Target, a polyphenol oxidase family protein from Bdellovibrionota: MDIPYSSNLNRGRFETWTHKPDMFLVHAHQVHGTDIVSMETLPCEADGLVVSWEEFEQPLAIKTADCLPVVIEGEKGVVFLHAGWRGLAHGILERPEIAMIKPQRVLIGPCIHECCFEVSPDFGENFKGSPFFTKRGDKNYFNLPEEAKRRLRETFPQLLVEVAPYCTCCNENFNSYRRNKTTERNWNIYIKG

Starting binder, a 63-residue minibinder: MNKDKLLANAKWFYEDYKDSPNFEEAARPFKVYLIRLGLGKPEELPFDNKEELVEFIKKLEKQ

A model of the two together, with the target as the first chain:
């Protein structure tokens, strides 16, 4: 299945591809950091892009294998970012570029969910106070997309945040590092609608 | 206008697309992208295929 997930948003369409689409894509070199950059800064290392609606023409891309692909539509433009647990813990969703677009709607695309994201006992040091840890037997699980949603809603209480209902680890239609250590990536793209 | 940024983008596109069977189909929207960023005019971006892009990069490197 080449495109196991798609969703229409307010200004564009989100698609998850299991391989790189053979088209021109605007993307940065992701390093699990917290930087969100504009197109004129590319090429560079970054984990998110901010693009005004006036400049938005070519598809944007974020690569994942269990990490969160987050698209944020706002009044002034779009932010499309990659959030693994490191970027999330270190504040990528608190970056000022997000507030600058005046967020209106968020989709968190397919990613690892609580059903599969088993974490070590000391992982909680990265997310002190989060209500999204669950113990099952002697194992601990973390709900990474719900933690991201909580952080977005704390900053923007009226923000609509949707989470795609697919765990990339459970659902074999997606590439998952947790499932089989693959070097393959899901290519999440945001296309002008 | 900004030769360093134009060169960096051209090299990035080449590395990202050099093995693509549809290189030429990606090159057209890439040129639109460069033009919208103010990095060149259509007549300043005379590449449509891989070989022409390589020559373009070499010319930029020589100033």
């Amino acid at each position: 299945m080449d495109i196991p997930y798609s969703s229409n948003l307010n200004r564009g369409r989100f698609e998850t591809w299991t391989h790189k689409p053979d088209m021109f894509l605007v993307h940065a070199h992701q390093v699990h950091g917290t930087d969100i950059v504009s197109m004129e800064t590319l090429p560079c290392e970054a984990d998110g892009l901010v693009v005004s609606w006036e400049e938005f023409e070519q598809p944007l891309a974020i690569k994942t294998a269990d990490c969160l692909p987050v698209v944020i539509e706002g009044e002034k433009g779009v932010v499309f970012l990659h959030a693994g647990w490191r970027g999330l813990a270190h504040g990528i969703l608190e970056r000022p570029e997000i507030a600058m677009i005046k967020p209106q709607r968020v989709l968190i695309g397919p990613c690892i969910h609580e059903c599969c994201f088993e974490v070590s006992p000391d992982f909680g040091e990265n997310f002190k106070g989060s209500p999204f840890f669950t113990k099952r037997g002697d194992k601990n699980y973390f709900n990474l997309p719900e933690e991201a949603k909580r952080r977005l809603r704390e900053t923007f209480p009226q923000l609509l945040v949707e989470v795609a209902p697919y765990c990339t680890c459970c659902n074999e239609n997606f590439n998952s590092y947790r499932r089989n250590k693959t070097t393959e990536r899901n290519w999440n793209i945001y296309i002008k609608g | 206008m900004n030769k360093d940024k134009l060169l960096a983008n051209a090299k990035w596109f080449y590395e990202d697309y050099k093995d693509s069977p549809n290189f030429e189909e990606a090159a057209r929207p890439f040129k639109v992208y460069l033009i919208r960023l103010g990095l060149g005019k259509p007549e300043e971006l005379p590449f449509d295929n891989k070989e022409e892009l390589v020559e373009f990069i070499k010319k930029l490197e020589k100033q």

The site consisted mostly of target loops, from Lys20 to His27 and around Pro43 and Glu57, with short helical stretches at Met39 and Glu55. The binder met it with two helices and their connecting loop. All structures and binding effects here were computed, not measured. Each variant was built on the best design so far, called the parent, and compared with it.

## Variant 1: P29A

Binder Pro29, in helix 2, packed against target Phe24. The P29A variant was predicted to perform better than the parent, and replaced it. Alanine kept the contact, although binder Trp12 left Phe24 and binder Asp16 lost its salt bridge to target Lys20. The contacts did not explain the gain; alanine probably suited the helix better, since proline lacks a backbone NH.

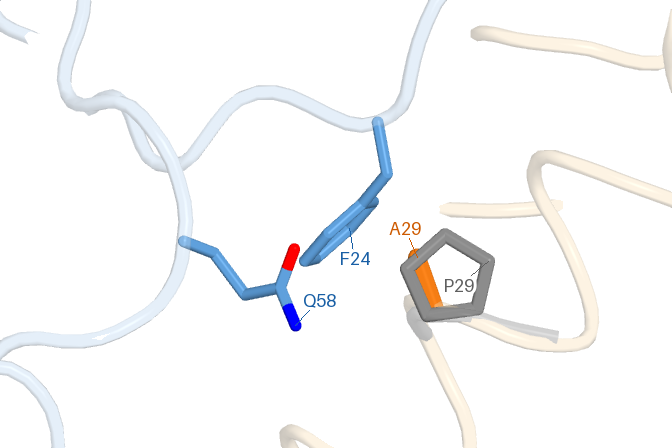
P29A beside target Phe24 and Gln58, with the old side chain gray, the new one orange and target residues blue. The close-ups each come from a single predicted structure, whose polar contacts are dashed; the discussion ignores those that don't recur across predictions.

## Variant 2: N9L

Binder Asn9, in helix 1, hydrogen-bonded to the backbone of target Leu42. With N9L, predicted affinity fell sharply. Leucine packed on target Leu42 and Pro43, but its side chain cannot hydrogen-bond. New contacts elsewhere apparently did not compensate for losing the short amide.

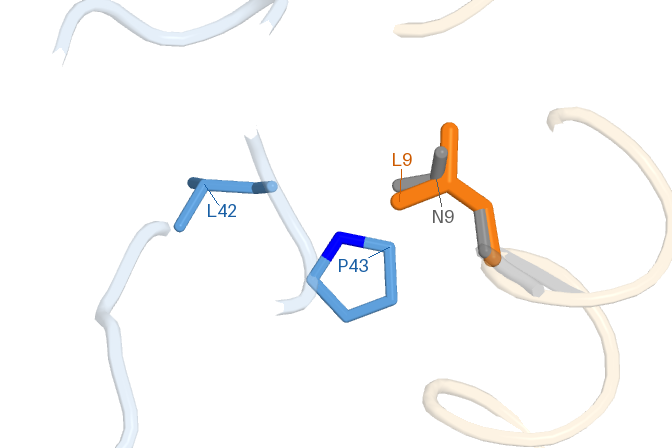
N9L with target Leu42 and Pro43.

## Variant 3: F30Y

Binder Phe30, in helix 2, lay against target Phe24. The computed verdict on F30Y was a large loss. Tyrosine still touched Phe24, so contacts offered no explanation. Its hydroxyl may have been unwelcome in nonpolar surroundings.

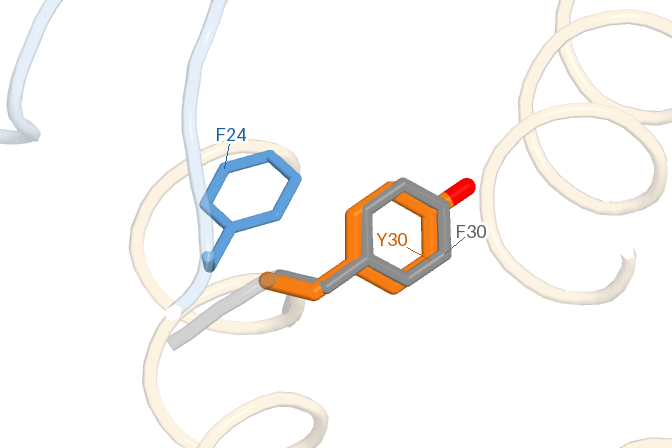
F30Y with target Phe24.

## Variant 4: N22K/Y33A

Binder Asn22, in the loop, hydrogen-bonded to target Asp22, while Tyr33 in helix 2 covered target Phe24, Val26 and Met39. The N22K/Y33A variant showed greatly reduced predicted binding. Its placement was too uncertain to assign contacts. Removing the ring was a plausible cause, but the two mutations were not separated.

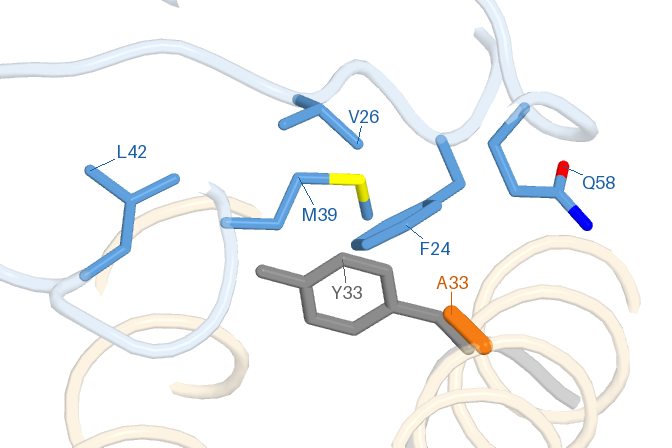
Y33A with target Phe24, Val26, Met39, Leu42 and Gln58.

## Variant 5: N2D

Binder Asn2, near the N terminus, had no consistent contact with the target. The binder bearing N2D was predicted to stick about as well as the parent, which was kept. Aspartate also stayed clear, probably leaving its charge in solvent.

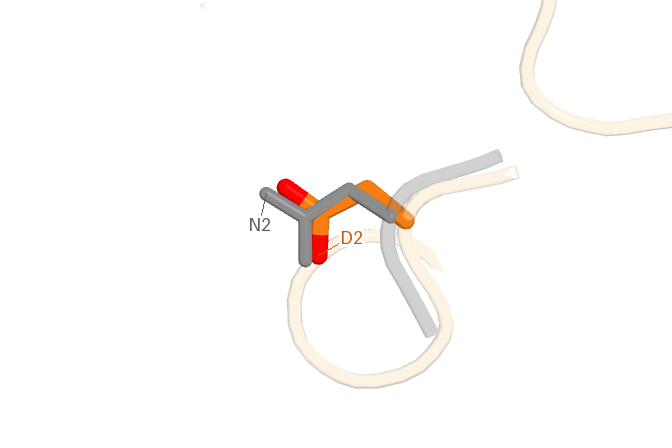
N2D, with no target residue near enough to draw.

## Variant 6: S20N/A29W

Binder Ser20, in the loop, hydrogen-bonded to target Asp22, and Ala29 touched target Phe24. The S20N/A29W variant was predicted to perform far worse than the parent. Asn20 only grazed target Pro21 and Asp22, while Trp29 still met Phe24. The lost hydrogen bond, crowding by tryptophan, or both could have been responsible.

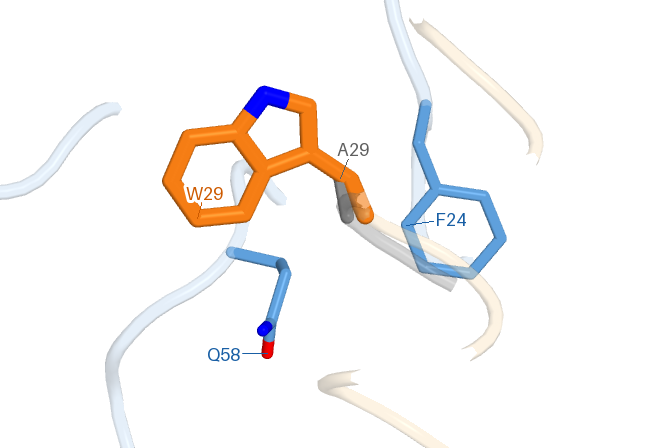
A29W with target Phe24 and Gln58.

## Variant 7: L37W

Binder Leu37, in helix 2, rested on target Met39. L37W brought a steep drop in predicted affinity. Tryptophan reached target Met39, Glu40, Val51 and Glu55, but binder Tyr33 stopped packing on Met39 and hydrogen-bonded to its backbone instead. The bulky ring may have disturbed its neighbor's fit.

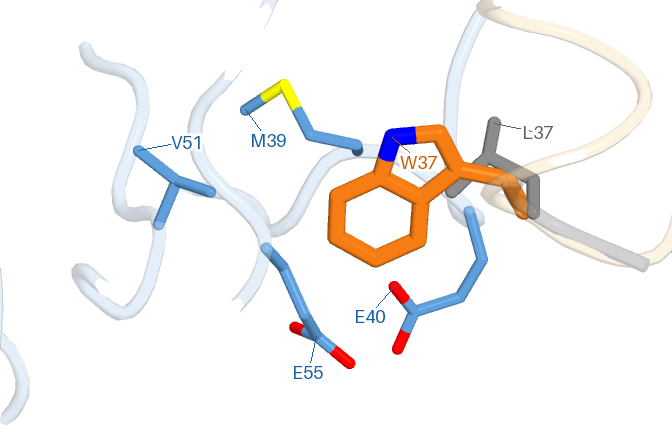
L37W with target Met39, Glu40, Val51 and Glu55.

## Variant 8: Y33V

Binder Tyr33 spanned target Phe24, Val26 and Met39. For Y33V, the computed verdict was a heavy loss. Valine touched target Phe24 and Gln58 but missed Val26 and Met39. Although hydrophobic, it was probably too short to cover this patch.

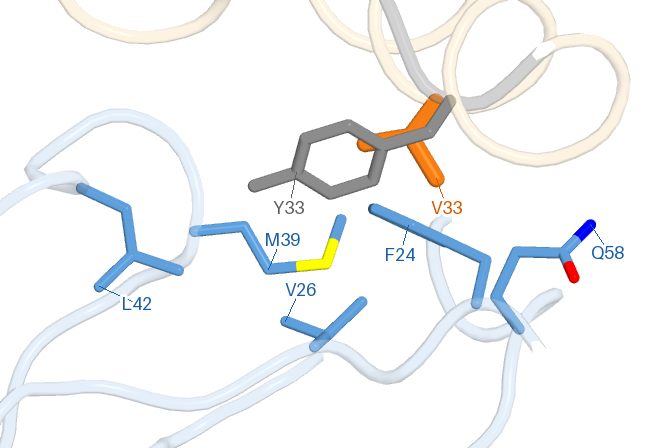
Y33V with target Phe24, Val26, Met39, Leu42 and Gln58.

## Variant 9: D16T

Binder Asp16, in helix 1, hydrogen-bonded to target His27 and, through its backbone, to target Lys20. The D16T variant showed reduced predicted binding. Threonine hardly reached either partner, suggesting that a neutral, branched side chain could not replace the carboxylate here.

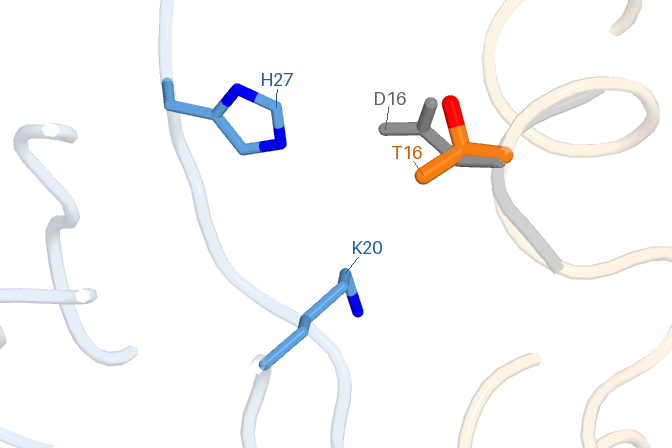
D16T with target Lys20 and His27.

## Variant 10: F13L/R36Y

Binder Phe13, in helix 1, packed on target Phe24. Arg36, in helix 2, touched target Glu57 and hydrogen-bonded to the backbone of target Glu54. The binder bearing F13L/R36Y was predicted to stick far less well than the parent. Leu13 made no lasting contact, and Tyr36 kept only Glu57. Binder Asn9 and Asp16 each lost a hydrogen bond too. Either mutation could have caused the decline.

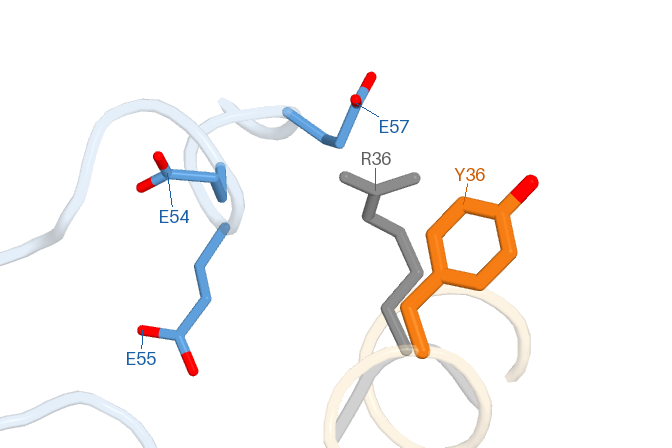
R36Y with target Glu54, Glu55 and Glu57.

## Variant 11: N9Q/L37M

Binder Asn9 bonded to the backbone of target Leu42, and Leu37 touched target Met39. The N9Q/L37M variant was predicted to perform much worse than the parent. Both contacts survived, with Gln9 adding target Pro43 and Met37 adding target Glu40. However, binder Lys5 lost its bond to the backbone of target Thr41, and Arg36 left target Glu57. One or both longer side chains may have shifted the fit.

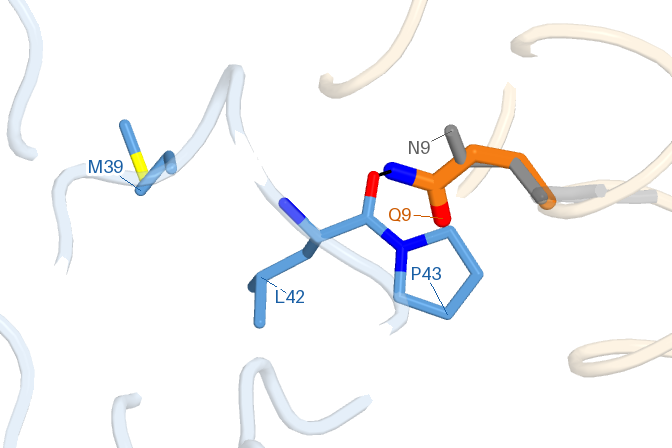
N9Q with target Met39, Leu42 and Pro43.

## Variant 12: Y17N/R36Q

Binder Tyr17, in helix 1, packed on target Lys20, Met23 and Phe24 and hydrogen-bonded to the backbone of Met23 and Leu25. Binder Arg36 engaged target Glu54 and Glu57. With Y17N/R36Q, predicted affinity rose, and this variant became the parent.

Asn17 made only glancing contacts, while Gln36 packed on target Glu55 and bonded to its backbone. Binder Ala26 gained target Met23, and Tyr33 gained target Gln58. Binder Ser20 lost its bond to target Asp22, and Asn22 switched to that residue's backbone. The interface may have settled into a better fit, but neither mutation could be credited alone.

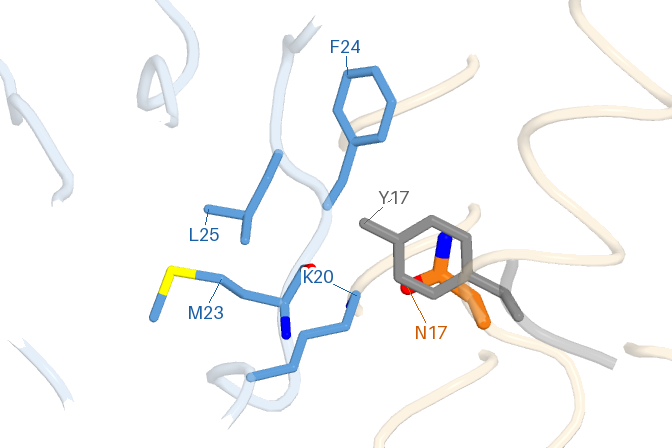
Y17N with target Lys20, Met23, Phe24 and Leu25.

## Variant 13: Y33E/Q36R

Binder Tyr33 now covered target Phe24, Val26, Met39 and Gln58, and Gln36 held target Glu55. The computed verdict on Y33E/Q36R was a large loss. Glu33 kept only Phe24 and Gln58, while Arg36 touched target Glu57 without the backbone bond. A charge on the hydrophobic patch was probably costly, although restoring arginine may have contributed.

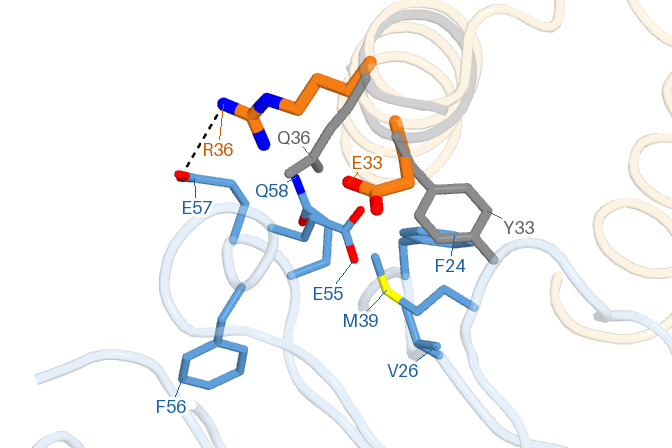
Y33E/Q36R with target Phe24, Val26, Met39, Glu55, Phe56, Glu57 and Gln58.

## Variant 14: Y33F

Binder Tyr33 carried both a ring and a hydroxyl against those same four target residues. The Y33F variant showed essentially unchanged predicted binding and was not adopted. Phenylalanine lost target Gln58 but retained Phe24, Val26 and Met39, suggesting that the ring did most of the work.

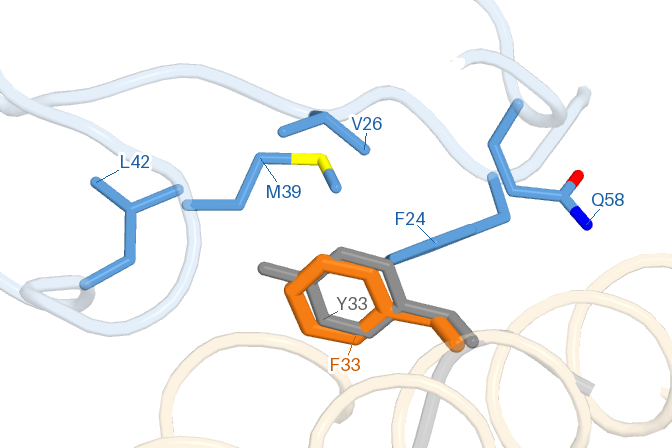
Y33F with target Phe24, Val26, Met39, Leu42 and Gln58.

## Variant 15: A26V

Binder Ala26, in helix 2, touched target Met23 and Phe24. The binder bearing A26V was predicted to stick about as well as the parent, which stayed. Valine kept both contacts, while binder Ser20 replaced Asn22 in bonding to target Asp22. There seemed to be room for slightly more bulk, but no benefit.

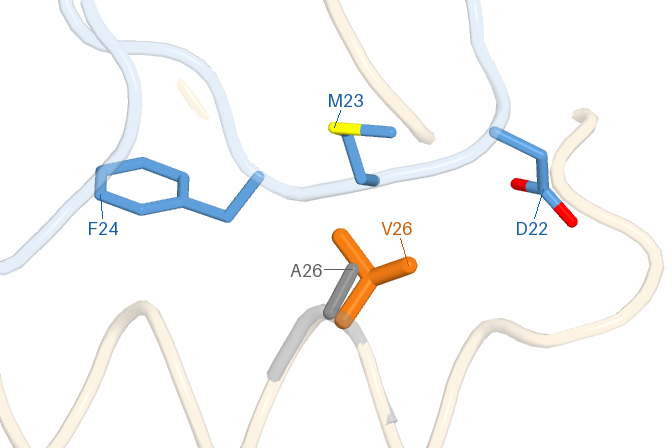
A26V with target Asp22, Met23 and Phe24.

## Variant 16: F13Y

Binder Phe13 sat against target Phe24. The F13Y variant was predicted to perform worse than the parent. Tyrosine preserved that contact, though binder Tyr33 lost target Gln58. As at position 30, the hydroxyl may have been hard to accommodate.

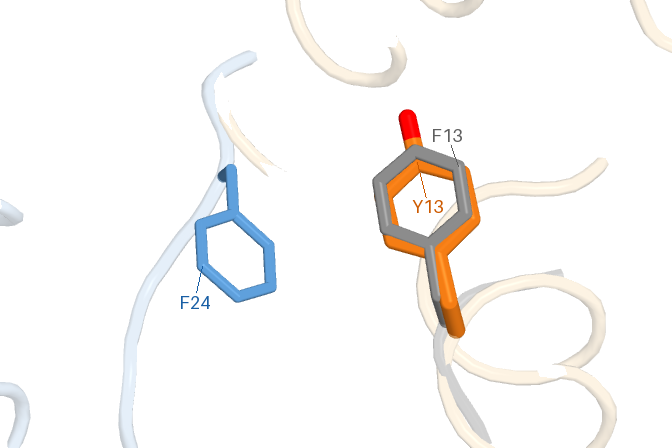
F13Y with target Phe24.

## Variant 17: F13N/S20D

Binder Phe13 packed on target Phe24, while Ser20 only brushed target Asp22. F13N/S20D lowered predicted affinity sharply. Asn13 still touched Phe24, and Asp20 formed a salt bridge with target Lys20 but lay close to the like-charged Asp22. Loss of the ring, charge repulsion, or both may have outweighed the bridge.

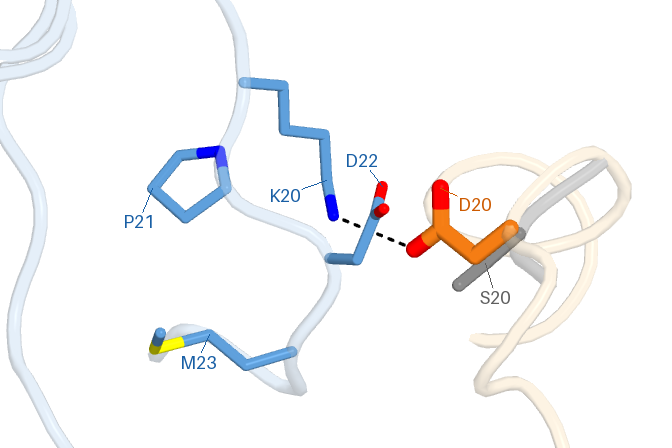
S20D with target Lys20, Pro21, Asp22 and Met23.

## What the target wants

The best design carried P29A/Y17N/R36Q. It was predicted to bind better than the start, with a confidently modelled interface.

Final binder: MNKDKLLANAKWFYEDNKDSPNFEEAARAFKVYLIQLGLGKPEELPFDNKEELVEFIKKLEKQ

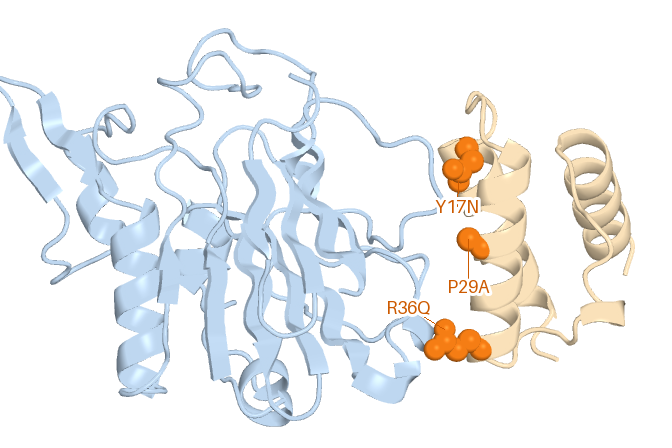
The final complex, with the target pale blue, the binder pale orange and side chains differing from the start as orange spheres.

The predictions favored a nonpolar cluster around target Phe24: phenylalanine at binder positions 13 and 30, alanine at 29, and alanine or valine at 26. Binder position 33 needed an aromatic ring, tyrosine or phenylalanine, reaching target Val26 and Met39, with Leu37 alongside.

Around this center, they favored binder Asn9 against the backbone of target Leu42 and Asp16 beside target Lys20 and His27. Binder Asn17 and Gln36 were supported only as a pair, with Gln36 bonding to the backbone of target Glu55.

The predictions argued against hydroxyls on binder rings 13 and 30, a short side chain at 33 and tryptophan at 37. Less certainly, since these came with second mutations, they disfavored bulk at 29 and negative charge at 20 or 33. Extra contacts alone did not reliably improve predicted binding.